The target is a PqqD family protein from Actinomycetes: MTMPYKLGQQFKFTQTEGGGVLLDLTKGEYWQLNELGALLVDRLSGGGLPRDVVEELAAAYPDSADRVDGDVRRLLDQLMGIGAIDHE

The starting nanobody, numbered sequentially like the target: QVQLVESGGGLVQAGGSLRLSCAASGRTSSIDAIGWFRQAPGKEREFVAAIILSVDLTYYADSVKGRFTISRDNAKNTVYLQMNSLKPEDTAVYYCAAAGKGDSGYISRNSFDYWGQGTQVTVSS

Predicted complex (target, then binder):
């Protein structure tokens, strides 16, 4: 089943007013996240499960609720693919 | 097109200081971040410091944190790296690099695609 996620050791996540920044301190590559992306990274790094994040986003953004599950899955795949988050 | 020119390198004794400059020209409005990287002989290029202009955030590699400071002068399109308490292991060619703005979406990757020619920093013991 799912285990808590953690931020990759070389990554630094910084929240911003409009979202967030992930930076790889080893290679210097970085990614900007919008508000939804930053929320996902924050919740997963704090031990939240993707399902809980989907529920939170669907409640916060009812006009987009039917897209939220797909968007979270895609973003999770992207974050895992770059190594920014991983299962503990 | 973005062009980057580094300056300020040189020879300095351990414990000394240098200030590197990175002057940007061309389509500078397309720049989202300026970073400093370094490469010692026989080693891979490594990240040193960056400033992300859109959110005014600075980052430092652990090996230089507390000793190096990145800053900018928007009027001159120039980014600086103040290097204090220099050590022989800081000896390298220092490159400045620029990243353009990324795509929109939940996550957008920003790559350092523009590079200067480098400036040599040599720290003698």
């Amino acid at each position: 089943m799912t285990m808590p996620y953690k931020l990759g050791q070389q990554f630094k996540f910084t929240q911003t007013e409009g979202g967030g920044v992930l930076l790889d301190l080893t290679k210097g590559e970085y990614w900007q996240l919008n508000e939804l992306g930053a929320l996902l990274v924050d919740r997963l790094s704090g031990g939240g499960l993707p399902r809980d994040v989907v529920e939170e986003l669907a409640a916060a953004y009812p006009d987009s609720a039917d897209r939220v599950d797909g968007d979270v899955r895609r973003l999770l795949d992207q974050l895992m693919g770059i190594g920014a988050i991983d299962h503990e | 097109q973005v062009q980057l020119v580094e300056s300020g390198g040189g020879l300095v004794q351990a414990g000394g200081s240098l200030r590197l400059s990175c002057a940007a020209s061309g389509r500078t409005s397309s720049i989202d971040a300026i970073g400093w990287f370094r490469q010692a002989p026989g080693k891979e290029r490594e990240f040193v410091a960056a400033i992300i202009l859109s959110v005014d955030l600075t980052y430092y590699a652990d090996s230089v944190k507390g000793r190096f400071t990145i800053s900018r002068d928007n009027a001159k399109n120039t980014v600086y790296l103040q290097m204090n308490s220099l050590k022989p292991e800081d000896t390298a060619v220092y490159y400045c690099a620029a990243a353009g703005k990324g795509d929109s979406g939940y996550i957008s990757r920003n790559s350092f695609d523009y590079w200067g020619q480098g400036t040599q920093v040599t720290v003698s013991s």

All structures and shifts in binding described here are a computer model's predictions, not measurements.

The first design, F112Y in CDR3, was a better predicted binder than the starting nanobody. The phenylalanine had rested against the target's G28 and Y30. Tyrosine kept those contacts and added a hydrogen bond to the G28 backbone, while framework residue F47 gained contact with target K27. The new hydroxyl probably helped by anchoring a ring that was already well placed. This design became the running best.

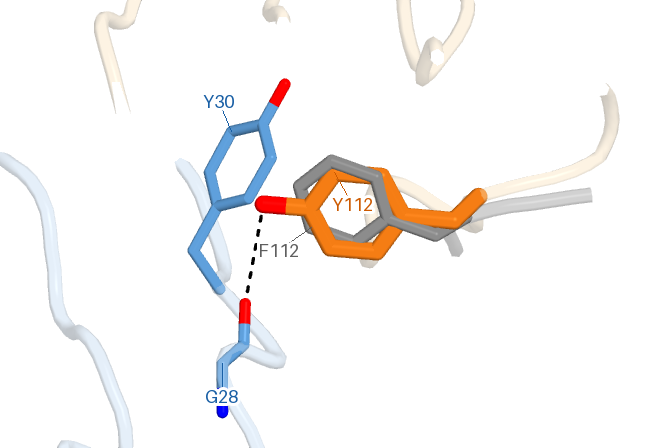
F112Y beside target G28 and Y30, with the old side chain in gray, the new one in orange and target residues in blue. Each close-up shows one of several predicted models, with close polar atoms joined by dashes; a bond that most other predictions lack is treated as absent in the text.

G105H, also in CDR3, was predicted to bind far more weakly than the running best. The glycine had hydrogen-bonded to target N34 through its backbone, and with histidine there the model could not place the nanobody reliably. Glycine allows tight turns and close approaches that a side chain may obstruct.

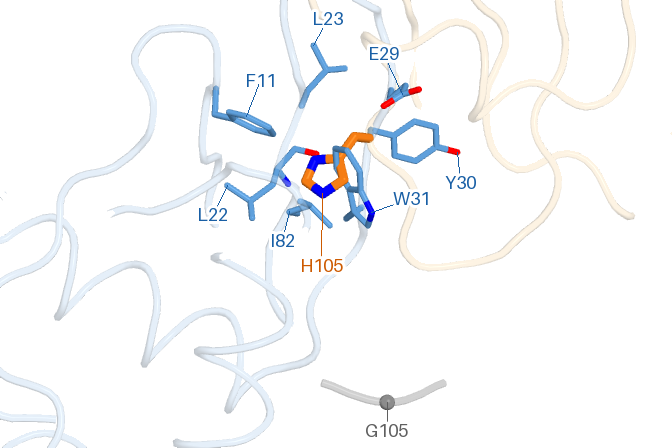
G105H laid onto the earlier design's pose, with target residues including L23, Y30 and W31.

Pairing D32K in CDR1 with I52A in CDR2 gave a much poorer predicted binder. The binder's D32 had hydrogen-bonded to target Y30 and Q32, and its I52 had lain against target V21 and Y30. No trustworthy complex emerged. Lysine cannot accept hydrogen bonds as aspartate does, and alanine offers less nonpolar surface, so either change could have been responsible.

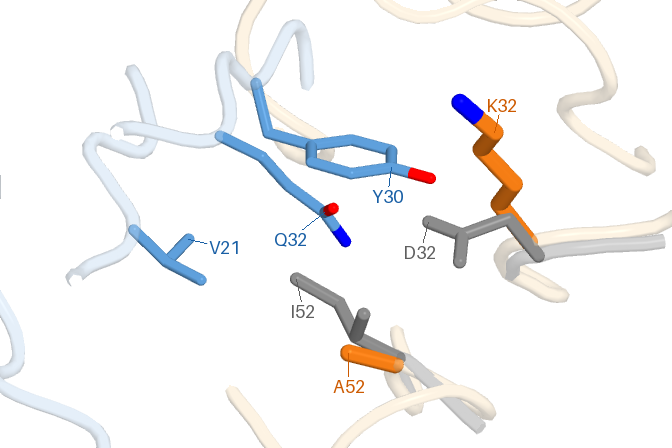
D32K/I52A overlaid on the earlier pose, near target V21, Y30 and Q32.

With I52F/G100K, predicted binding was much weaker. Phenylalanine still met target V21 and Y30, and CDR3 position 100 only grazed Y30 as either glycine or lysine. However, the binder's S54 lost its hydrogen bond to target Q32. The larger ring may have nudged CDR2 out of place, though the lysine could also have contributed.

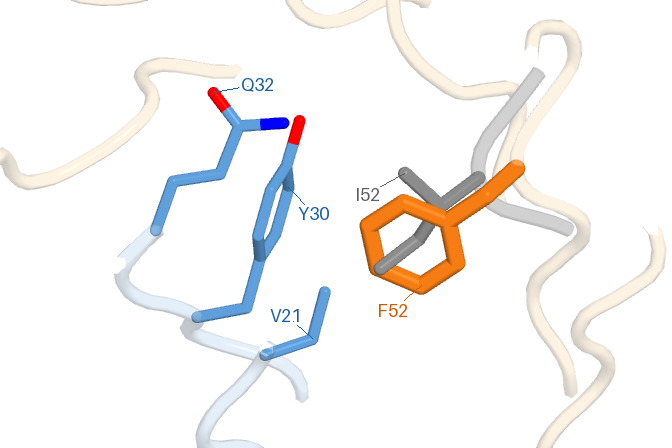
I52F with target V21, Y30 and Q32.

S54T/R109E was a far poorer predicted binder, and its position on the target was uncertain. S54 in CDR2 had supplied that bond to target Q32, while R109 in CDR3 had formed a salt bridge with target E29 and leaned on W31. A glutamate facing E29 would be expected to turn attraction into repulsion, but the threonine's effect was not tested separately.

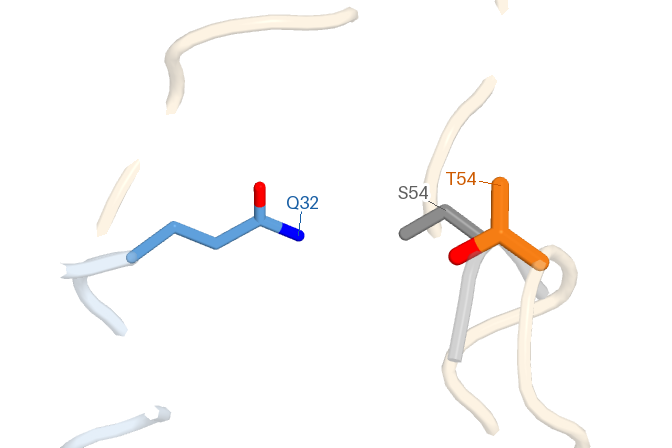
S54T superimposed on the earlier pose, beside target Q32.

G100S left predicted binding about the same. The glycine had hardly reached target Y30, and serine made no lasting contact with the target. The binder's Y112 also lost contact with Y30, at no evident net cost. A small side chain seemed tolerable here but added nothing, so the running best stayed unchanged.

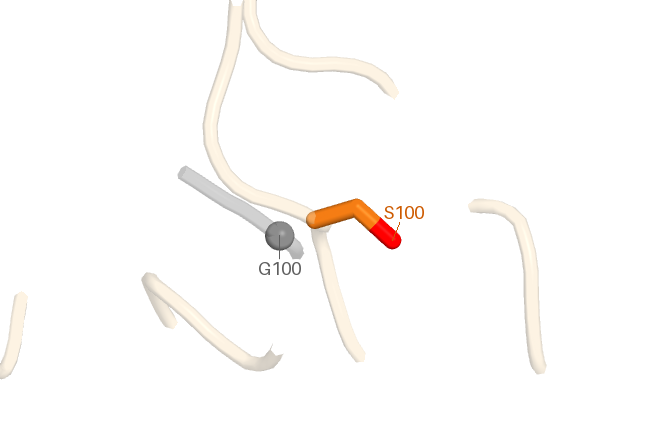
G100S, with no target residue near enough to be drawn.

The G105T design was predicted to bind much more weakly. The backbone hydrogen bond to target N34 gave way to a faint contact, and the binder's Y112 came away from target Y30. Together with the histidine result, this suggested that CDR3 needed glycine's small size or backbone freedom at this position.

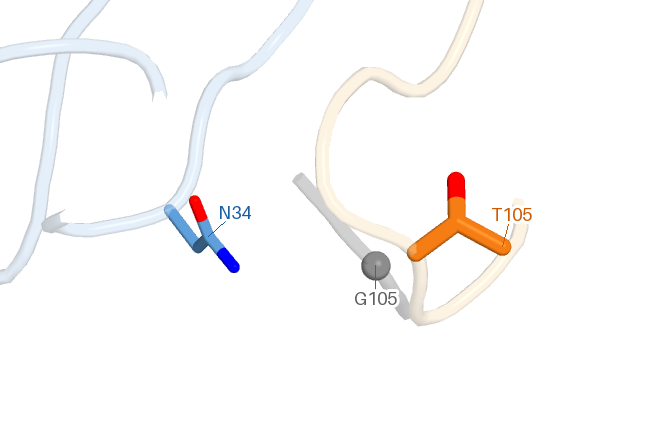
G105T next to target N34.

G100P made a far poorer predicted binder, for which no reliable arrangement was found. The glycine's marginal contact with target Y30 could hardly account for that. Since serine had been tolerated, proline's restricted backbone and missing amide hydrogen may have disturbed the shape of CDR3.

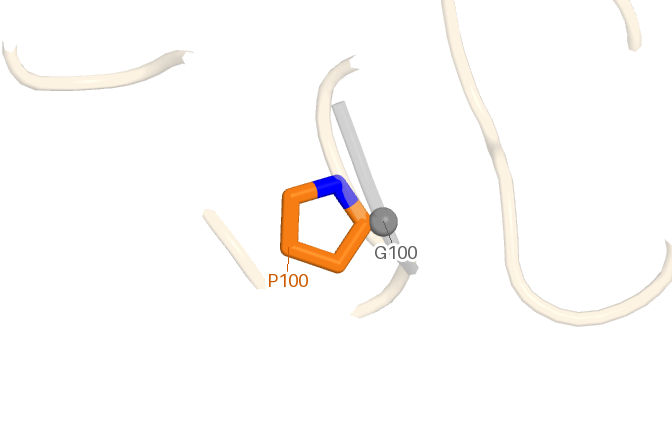
G100P laid onto the earlier pose, with no target residue within drawing range.

Two changes on the CDR2 side, V55D/Y59V, led to much weaker predicted binding. Aspartate still touched target T16, as the valine had. Y59, though, had spread across target K12, V21 and L23 and hydrogen-bonded to T14, and the short valine reached only L23. Losing that coverage of the target's strands was the likelier cause, although the new charge may have cost something too.

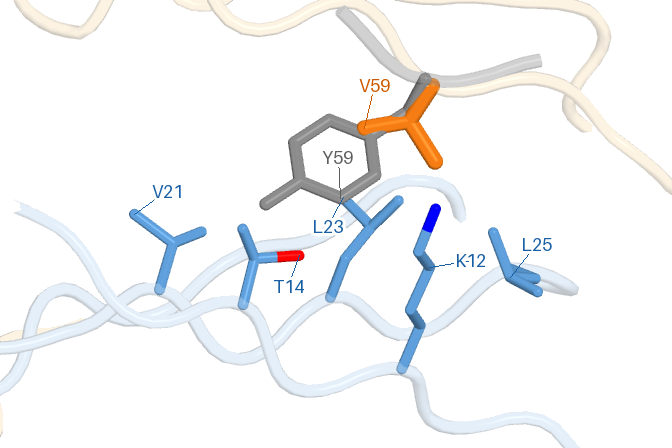
Y59V with target K12, T14, V21, L23 and L25.

D32Y on its own was predicted to bind far more weakly. The aspartate's hydrogen bonds to target Y30 and Q32 disappeared, and tyrosine merely brushed those residues. Elsewhere, the binder's F47 lost contact with target L23, and its I52 and Y59 with target V21. A compact hydrogen-bond acceptor in CDR1 apparently helped seat the neighboring surface as well.

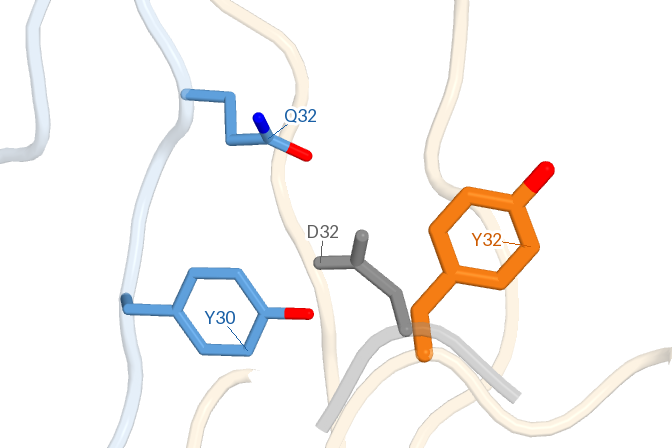
D32Y beside target Y30 and Q32.

I107Q in CDR3 was a much poorer predicted binder, and the model settled on no dependable complex. Isoleucine had nestled between W31 and L33 on a target strand and L75 and Q78 on a target helix. A polar amide probably suited this largely hydrophobic site badly, since it would have to shed water with few hydrogen-bond partners in return.

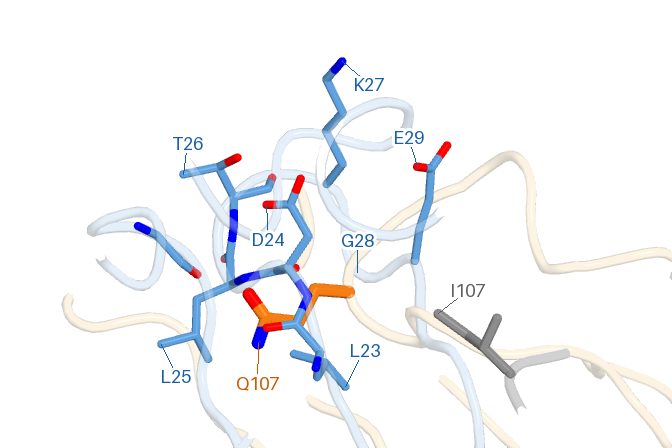
I107Q overlaid on the earlier pose, with target Q10 and L23 through E29.

The CDR3 pair Y106K/N110Y was predicted to bind more tightly. Y106 had touched target L36, D71 and L75 and hydrogen-bonded to D71. Lysine gave up L36 and D71 but lay against N34 and L75, keeping the backbone hydrogen bond with N34. At position 110, tyrosine preserved the asparagine's backbone bond and contact with target Y30 and extended over Q32. The binder's I107 also gained target L79, while its Y112 lost Y30. Broader coverage by Y110 and a snugger I107 may explain the gain, but neither change was tested alone. Both were carried into the new running best.

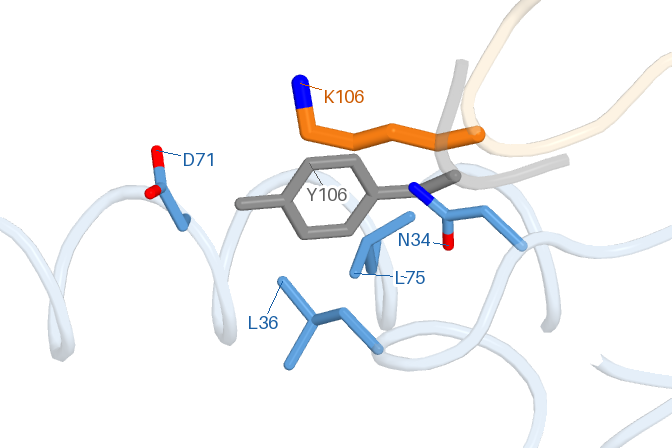
Y106K with target N34, L36, D71 and L75.

Against that design, I52L/Y110I was a far poorer predicted binder. Both new residues kept their predecessors' partners: target V21 and Y30 for position 52, and Y30 and Q32 for position 110, backbone bond included. The losses came elsewhere, as the binder's L57 left target V21, I107 left L79 and Y112 no longer rested on G28. Differently shaped side chains may have shifted the overall fit, though the contacts did not show which one mattered.

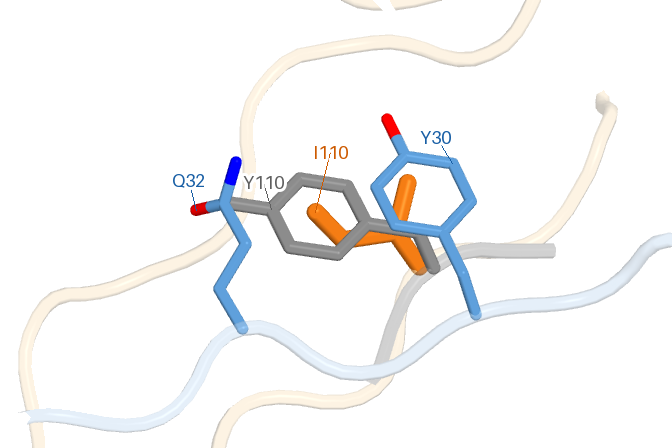
Y110I near target Y30 and Q32.

R109Y/Y112F was predicted to bind more weakly than the running best. Tyrosine at 109 stayed against target W31 and lay along E29, exchanging the salt bridge for a hydrogen bond. Phenylalanine at 112 touched target G28 and Y30 but could not bond to the G28 backbone. Either lost polar interaction might have contributed.

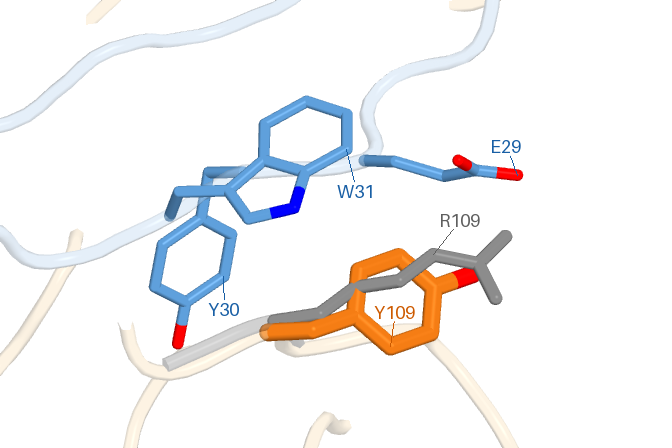
R109Y with target E29, Y30 and W31.

Y112I gave a much poorer predicted binder whose placement was unreliable. Isoleucine had neither the flat ring that had covered target G28 nor the hydroxyl that had bonded to its backbone, so hydrophobic bulk alone seemed insufficient.

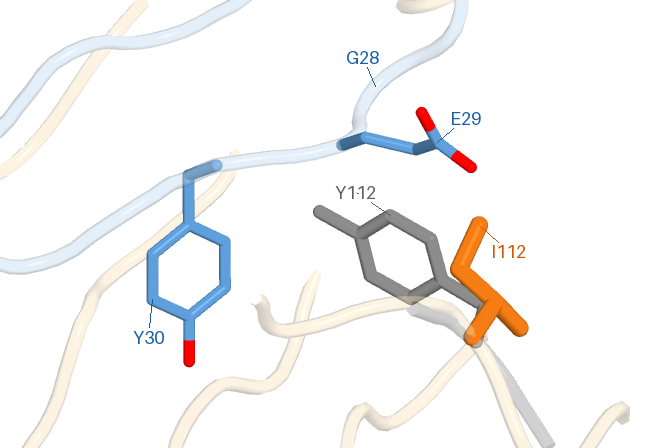
Y112I beside target G28, E29 and Y30.

Y112F by itself was predicted to bind far more weakly. The ring remained on target G28 and regained Y30, but the hydrogen bond was gone, pointing again to the hydroxyl's value. The drop exceeded that of R109Y/Y112F, which hinted that tyrosine at 109 had softened the loss in that pair.

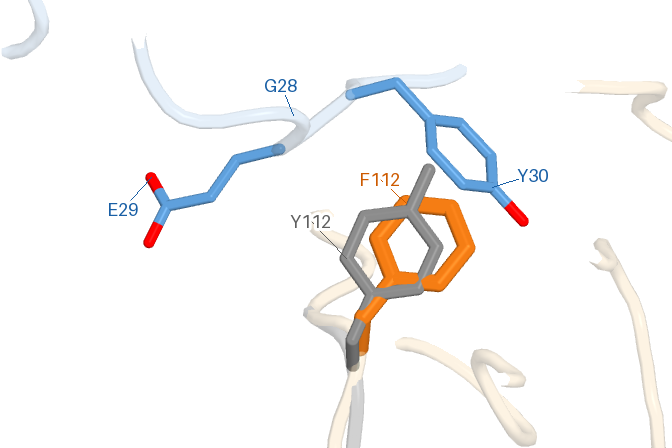
Y112F with target G28, E29 and Y30.

S108P/R109K, at adjacent CDR3 positions, was a better predicted binder. Proline retained serine's backbone hydrogen bond with target Q32, which its carbonyl can still accept. Lysine kept the salt bridge to target E29 and the contact with W31, and also lay along E29. The binder's K106 lost N34, including the backbone bond, and picked up target Q78, which I107 gave up. Proline may have stiffened the loop in a suitable shape, or lysine may have fitted more closely, but the two effects were not separated. Both changes were kept.

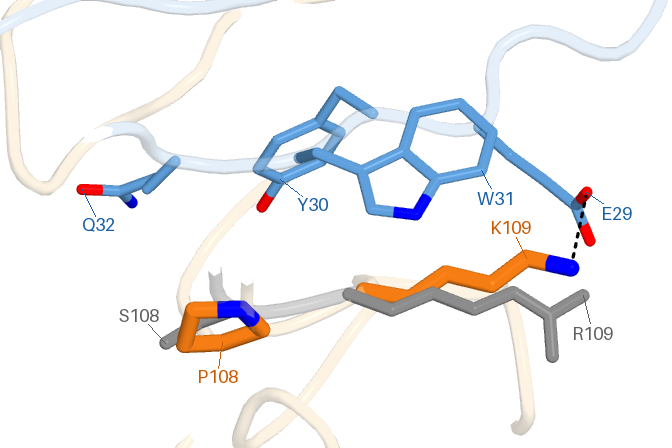
S108P/R109K with target E29, Y30, W31 and Q32.

That design, carrying Y106K/S108P/R109K/Y110 and Y112 in place of the original CDR3 residues, was the overall best. It had a confidently modelled interface and was predicted to bind far more tightly than the starting nanobody.

Its sequence: QVQLVESGGGLVQAGGSLRLSCAASGRTSSIDAIGWFRQAPGKEREFVAAIILSVDLTYYADSVKGRFTISRDNAKNTVYLQMNSLKPEDTAVYYCAAAGKGDSGKIPKYSYDYWGQGTQVTVSS

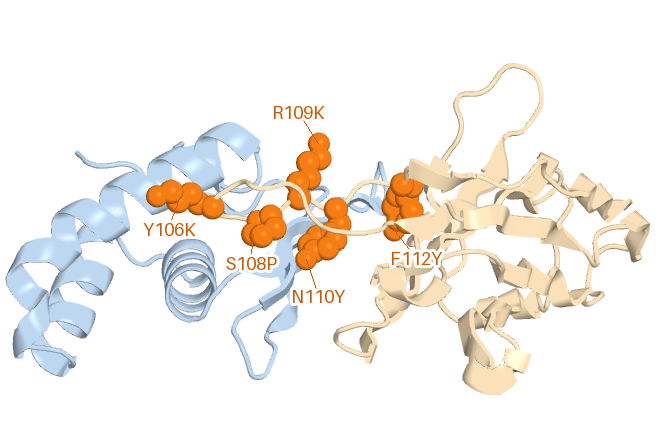
The final complex, with the target in pale blue, the binder in pale orange and side chains that differ from the start as orange spheres.

On this target, the predictions favored a CDR3 running along the strand from G28 to L33, held by backbone hydrogen bonds from binder positions 108 and 110. The clearest side-chain preferences were tyrosine at 112, to bond with the backbone of target G28, and hydrophobic isoleucine at 107, which ended up among target W31, L33, L75, L79 and I82. The best design also had a positive charge at 109 facing target E29, a tyrosine at 110 over target Y30 and Q32, lysine at 106 and proline at 108, although these were supported only by paired changes.

Beyond CDR3, the predictions favored aspartate at binder position 32 for hydrogen bonds to target Y30 and Q32. With less certainty, they supported keeping I52 against target Y30, S54 bonded to target Q32 and Y59 spanning target K12, T14 and L23. They argued against replacing the binder's G105, putting proline at 100, making 107 polar, adding bulk at 32 or removing the hydroxyl at 112, and probably against placing a negative charge opposite the target's E29.